# Minibinder design against a Pelistega SCO family protein

The target is an SCO family protein from Pelistega.

Target sequence: MMKRFVLWLGLFLCLNGSSYAKLHGSSIEGTSLGRAWTAINTKGQVLSAEQMRGKLSLYFFGFTQCPDVCPTTLLSLSEMLTLLDEGEREQVRVVLVSIDPERDTPEILKAYLANFGADFEGLTGSSAQIKQLATSFKVFYRKTPLKNGTYTMEHSANLFLLDKKGNAKLFYYGDVKPESLASDIKTLLND

Starting binder sequence: MPDVVTIDMSPRTFERYKRLRRRRGIKIAPRVRREPDGFRVAAQRPGADPSALPDDYDSALLAD

All structures and effects on binding described here are computed, not measured in an experiment.

## Step 1: M9L and I28S

The binder's Met9, in its first strand, packs against target Pro71, and its loop residue Ile28 against target Ala114 and Asn115. Changing them to leucine and serine is predicted to weaken binding severely, so the starting design remains the reference. The variant cannot be placed reliably on the target. Serine may be too small and polar for Ile28's role, though branched leucine could also fit poorly.

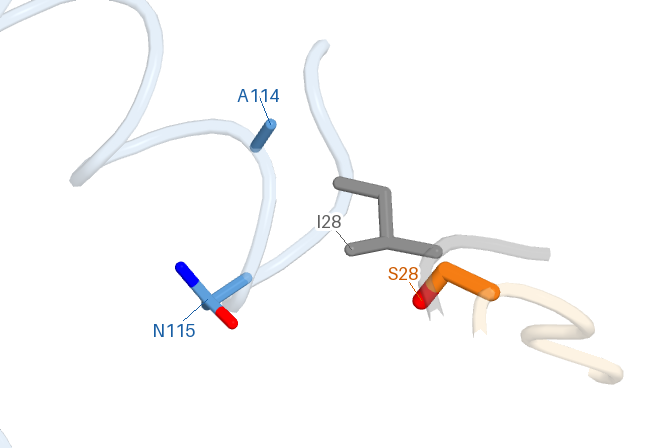
I28S beside target Ala114 and Asn115, with the variant overlaid on the earlier pose, the old side chain gray, the new one orange and target residues blue. In every panel, a dashed line is a polar contact in that particular model; some don't hold up in repeat predictions, and the text doesn't count them.

## Step 2: I7T, Y17I and R24Q

Binder strand residue Ile7 nestles among target Pro71, Tyr112, Asn115 and Phe116. In the binder's first helix, Tyr17 lies against target Leu75 and hydrogen-bonds to Asn115, while Arg24 hydrogen-bonds to Ser78 and rests on Thr82. The changes are expected to hurt badly and are discarded. No dependable pose emerges, possibly because the smaller residues at 7 and 17 cover less nonpolar surface.

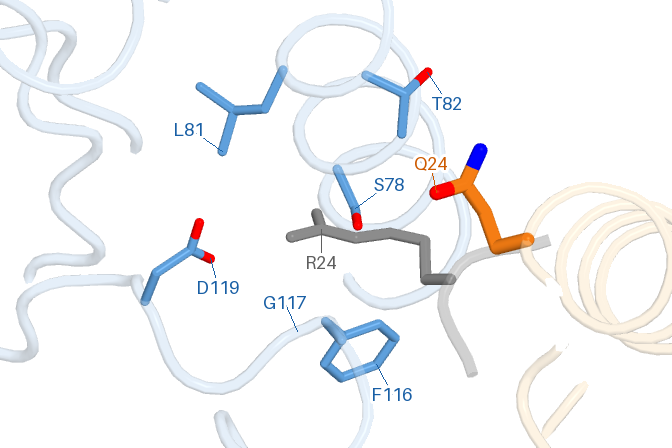
R24Q overlaid on the earlier pose, near target Ser78, Thr82, Phe116 and Gly117.

## Step 3: R24V and R45Q

Binder Arg24 meets target Ser78 and Thr82, and loop residue Arg45 grazes target Glu107 and Ala111. Replacing these arginines is predicted to weaken binding sharply, and the reference stays. The binding position becomes uncertain. Valine's poor fit to helices or the loss of charge near Glu107 could contribute, but neither is isolated.

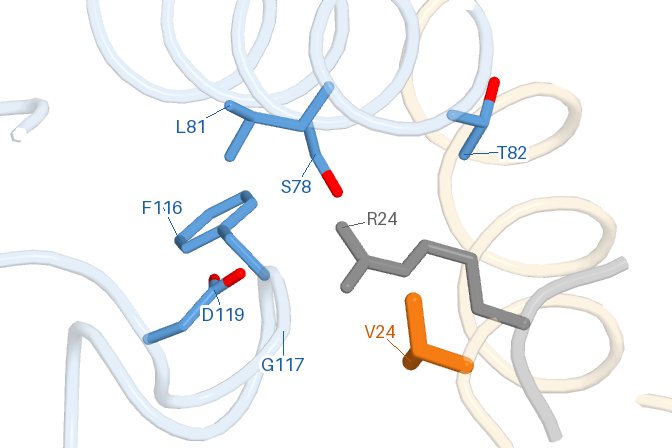
R24V overlaid on the earlier pose, near target Ser78, Thr82, Phe116 and Gly117.

## Step 4: R24P and A63D

Binder Arg24, the partner of target Ser78 and Thr82, becomes proline, and Ala63, in a loop with no stable target contact, becomes aspartate. Predicted binding is essentially unchanged, and the reference is kept.

Neither new residue engages the target. Binder Arg23 takes over the packing on Thr82 and Tyr17 gains a hydrogen bond to the Asn115 backbone, while Arg16 loses its packing on Leu75 and Ile28 on Ala114. Arg24's contacts thus appear replaceable, and their loss alone is unlikely to explain steps 2 and 3.

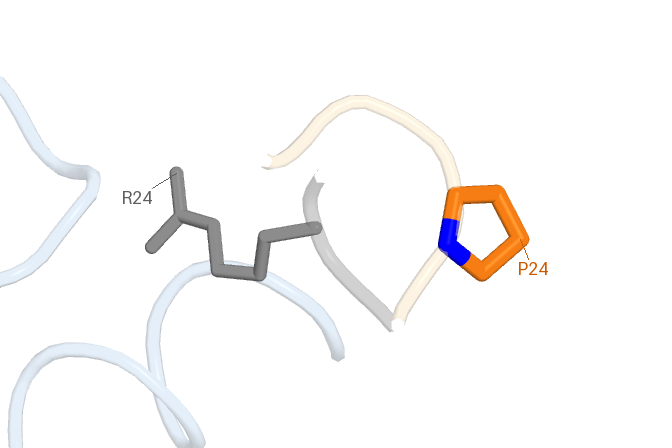
R24P, with the old binder overlaid on the new pose and no target residue close enough to draw.

## Step 5: M1K, R16Q and I28E

The binder's N-terminal Met1 rests on target Glu107, and Ile28 on Ala114 and Asn115. Its helix residue Arg16 packs on target Leu75, hydrogen-bonds to Ser76 and forms a salt bridge with Glu79. This set is expected to hurt and is not kept.

Lys1 only brushes Glu107, Gln16 skims Thr72, Leu75 and Ser76, and Glu28 has no lasting contact. The lost salt bridge and lost nonpolar packing are both plausible causes.

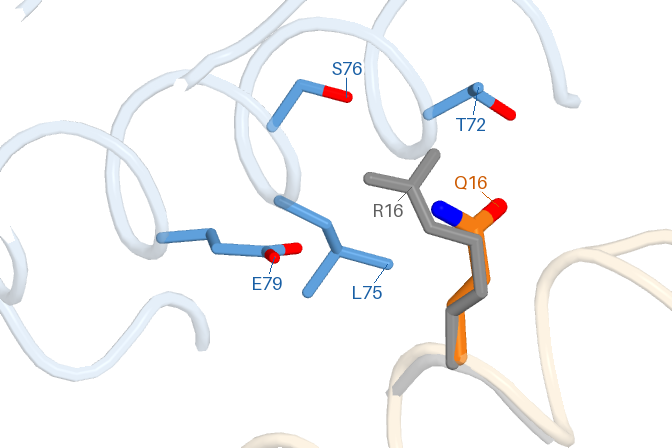
R16Q with target Thr72, Leu75, Ser76 and Glu79.

## Step 6: T6S, S10L and Y17N

Binder strand residue Thr6 lightly touches target Thr64, loop residue Ser10 hydrogen-bonds to Asp68 through backbone and side chain, and Tyr17 meets Leu75 and Asn115. Together the changes are predicted to weaken binding greatly, leaving the reference in place. No trustworthy pose results. Leucine has no hydroxyl to offer Asp68 and asparagine has no ring to cover Leu75, so either may be responsible.

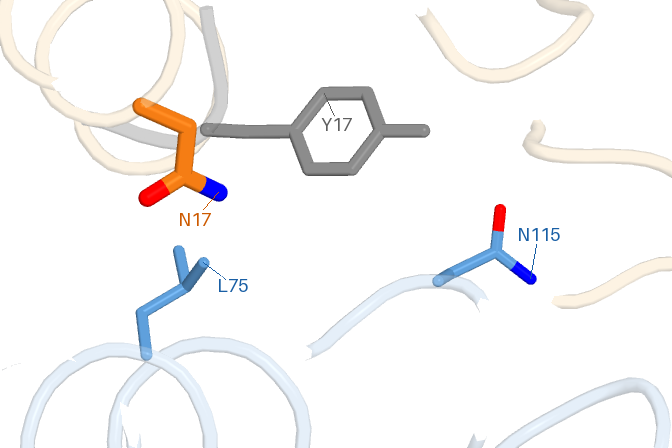
Y17N overlaid on the earlier pose, beside target Leu75 and Asn115.

## Step 7: R12A and Q44L

Neither binder Arg12, in the first helix, nor Gln44, in the third strand, has a steady target contact. The pair of changes is expected to help, and the variant becomes the reference.

The new residues also stay off the target, but binder Leu20 now packs on target Glu79, and Arg23 forms a salt bridge with Glu79 and rests on Thr82. The effect is presumably indirect, perhaps through a better-settled helix.

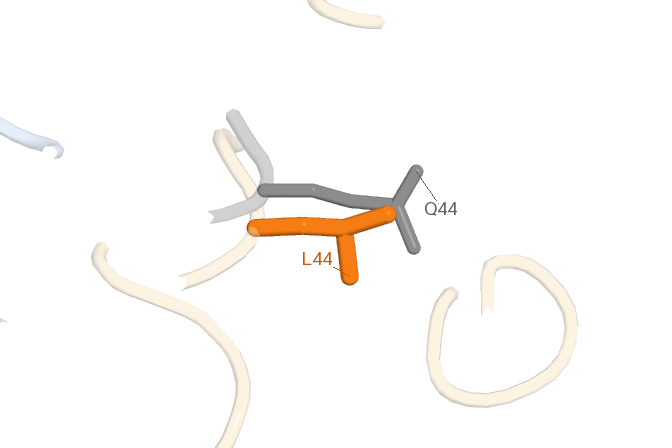
Q44L, with no target residue close enough to draw.

## Step 8: D8E, Y17W and P30I

Binder Asp8, in the first strand, packs on target Pro67 and makes a backbone-to-backbone hydrogen bond with Asp68. Tyr17 meets target Leu75 and Asn115, and Pro30, in the second strand, grazes Asn115. The changes are predicted to strengthen binding and are all carried into the new reference.

Glu8 and Ile30 repeat their predecessors' contacts. Trp17 keeps Leu75, reaches Phe116 and hydrogen-bonds to the Asn115 backbone. Binder Leu20 moves from Ser78 and Glu79 to Phe116, Arg45 settles on Ala111, and Val5 leaves Tyr112. Fuller coverage of the nonpolar patch by tryptophan is a likely reason, although that change is not tested alone.

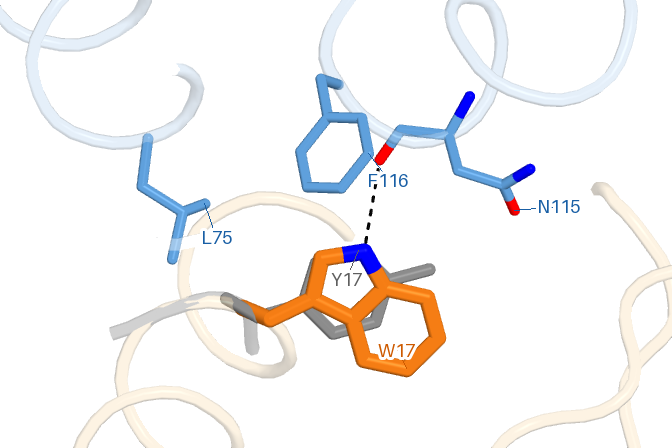
Y17W with target Leu75, Asn115 and Phe116.

## Step 9: E8F and L20F

Binder Glu8 meets target Pro67 and the Asp68 backbone, and helix residue Leu20 packs on Leu75 and Phe116. Phenylalanine at both positions is expected to make little difference, so the reference stands.

Phe8 keeps the same contacts, suggesting that this position works mainly through its backbone. Phe20 additionally reaches Ser78 and Glu79, but binder Arg24 loses a hydrogen bond to Ser78, which may offset the gain.

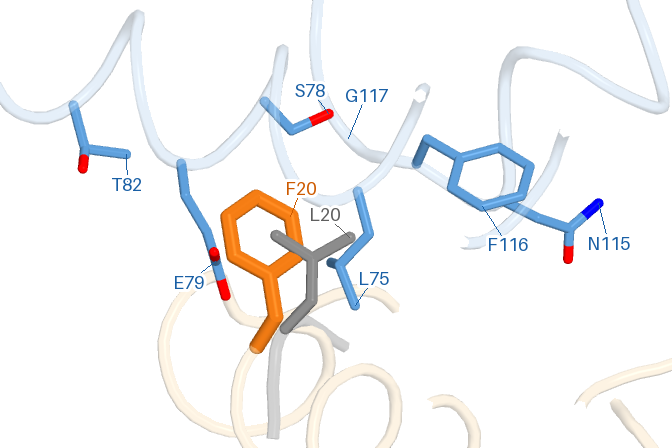
L20F among target Leu75, Ser78, Glu79 and Phe116.

## Step 10: M9N and R45S

Binder Met9 packs on target Pro71, and Arg45 on Ala111. Their replacement is predicted to weaken binding drastically and is dropped. The variant has no well-defined pose. Short polar side chains probably cannot supply the packing of these long ones, though their separate effects are unknown.

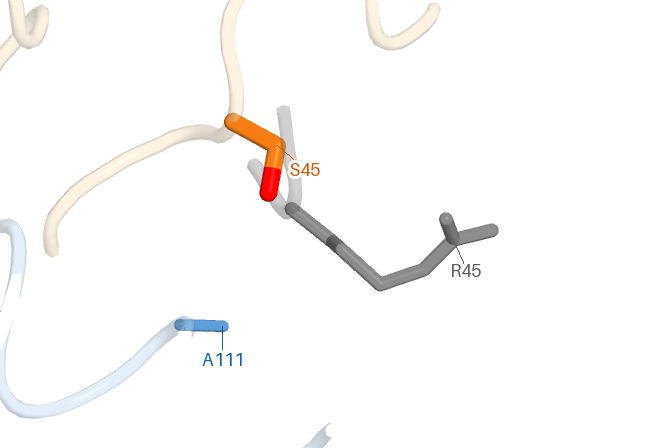
R45S overlaid on the earlier pose, beside target Ala111.

## Step 11: I26V and A43G

Binder loop residue Ile26 skims the target from Ala114 to Gly117, and Ala43, in the third strand, grazes Asn115. These changes are expected to hurt a great deal, and the reference is retained.

Val26 packs on Asn115 and Gly43 still grazes it. Binder Ile28 loses its packing there, while Arg24 gains Thr82 and Pro46 gains Ala111. Such modest shifts do not explain so large an effect; glycine may loosen the binder's sheet.

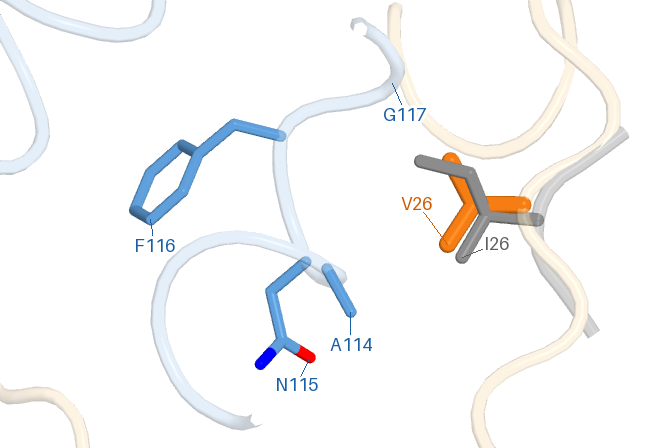
I26V with target Ala114, Asn115, Phe116 and Gly117.

## Step 12: I28M and A43V

Binder Ile28 packs on target Ala114 and Asn115, and Ala43 lightly touches Asn115. The variant is predicted to weaken binding and is set aside.

Val43 now packs on Asn115, but Met28 only brushes it. Binder Arg45 loses Ala111, while Met1 gains Lys110 and Pro2 gains Glu107 and Ala111. Isoleucine's shape may matter at 28, or valine may crowd the site.

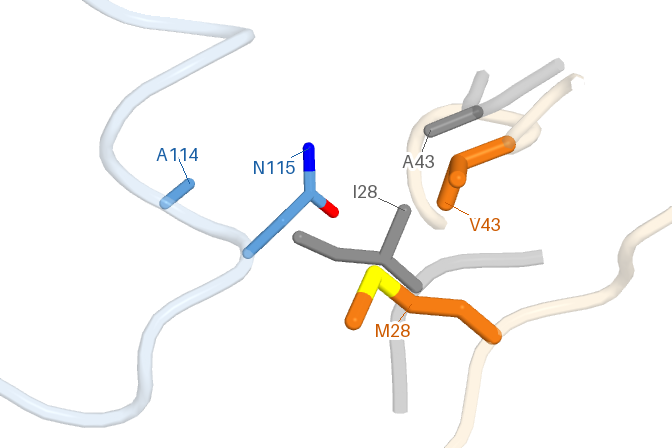
I28M and A43V with target Ala114 and Asn115.

## Step 13: A29P and A60D

Binder Ala29 and Ala60 sit in loops without steady target contacts. Proline and aspartate here are expected to help, and the reference now takes on both.

Neither engages the target, but binder Pro46 gains packing on target Ala111. Proline may stiffen the loop next to Ile28, though the contacts do not establish a cause.

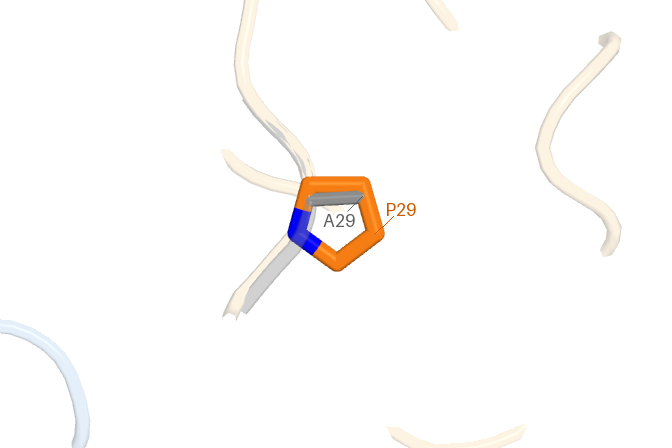
A29P, with no target residue close enough to draw.

## Step 14: T6V, R16K and P54D

Binder Thr6 grazes target Thr64, Arg16 engages Leu75, Ser76 and Glu79, and loop residue Pro54 stays off the target. The changes are predicted to leave binding about the same and are not adopted.

Val6 and Asp54 behave like their predecessors. Lys16 merely brushes Leu75, without the hydrogen bond or salt bridge, while binder Val5 regains Tyr112. Either something compensates or Arg16's contacts are not essential, so the salt bridge may not explain step 5.

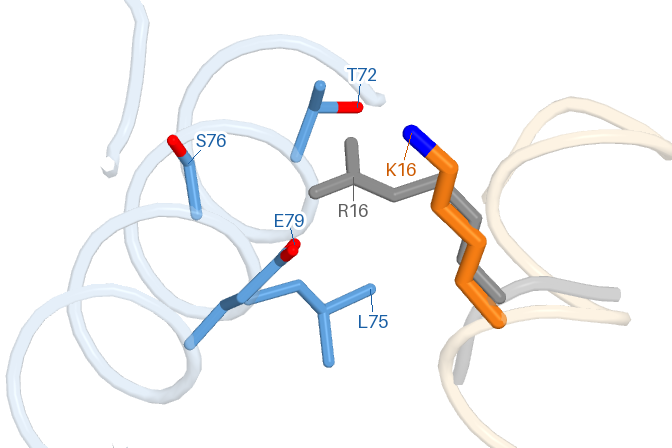
R16K with target Thr72, Leu75, Ser76 and Glu79.

## Step 15: I26R and S59D

Binder Ile26 lies loosely along target Ala114 to Gly117, and loop residue Ser59 has no steady contact. Adding charges at both is expected to hurt severely, and the reference is unchanged.

Neither new residue holds a target contact, although binder Val5 packs on Tyr112. The contacts leave the size of the loss unexplained. Since the step 11 variant also fares badly, Ile26 may help shape its loop.

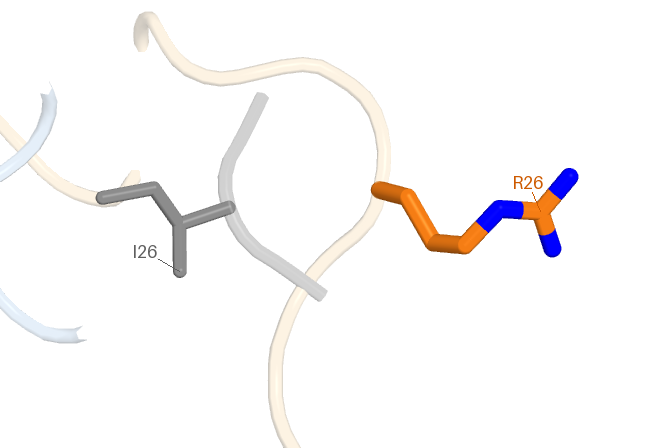
I26R, with the old binder overlaid on the new pose and no target residue close enough to draw.

## Final design

The best design is the reference from step 13, carrying D8E, R12A, Y17W, A29P, P30I, Q44L and A60D. It is predicted to bind far more strongly than the start, with a confidently modelled interface.

Final sequence: MPDVVTIEMSPATFERWKRLRRRRGIKIPIRVRREPDGFRVAALRPGADPSALPDDYDSDLLAD

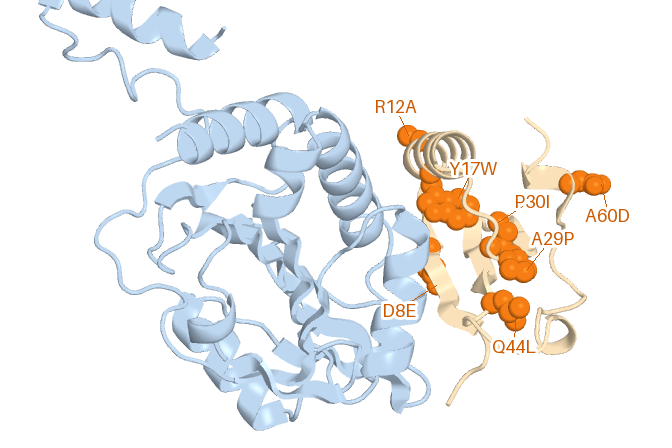
The final complex, with the target pale blue, the binder pale orange and side chains that differ from the start as orange spheres.

## What the target wants

The predictions favor nonpolar coverage of the target's helical surface around Pro71, Leu75, Tyr112 and Phe116. Binder Ile7, Met9 and Leu20 provide it, along with a large aromatic residue at 17, where tryptophan also hydrogen-bonds to the Asn115 backbone. Ile28 covers target Ala114 and Asn115, and Arg45 and Pro46 rest on Ala111.

Target Asp68 is a polar anchor, met by the binder's backbone at 8 and by the hydroxyl residues Ser10 and Thr13. The side chain at 8 appears free to vary, and the contacts of Arg16 and Arg24 appear replaceable. Changes away from the interface can also help.

The predictions disfavor variants with smaller or more polar side chains at binder positions 7, 9, 17 and 45, with leucine at 9 or 10, or with replacements of Ile26, Ile28 or Ala43. Because every step combines changes, these preferences are inferences rather than isolated effects.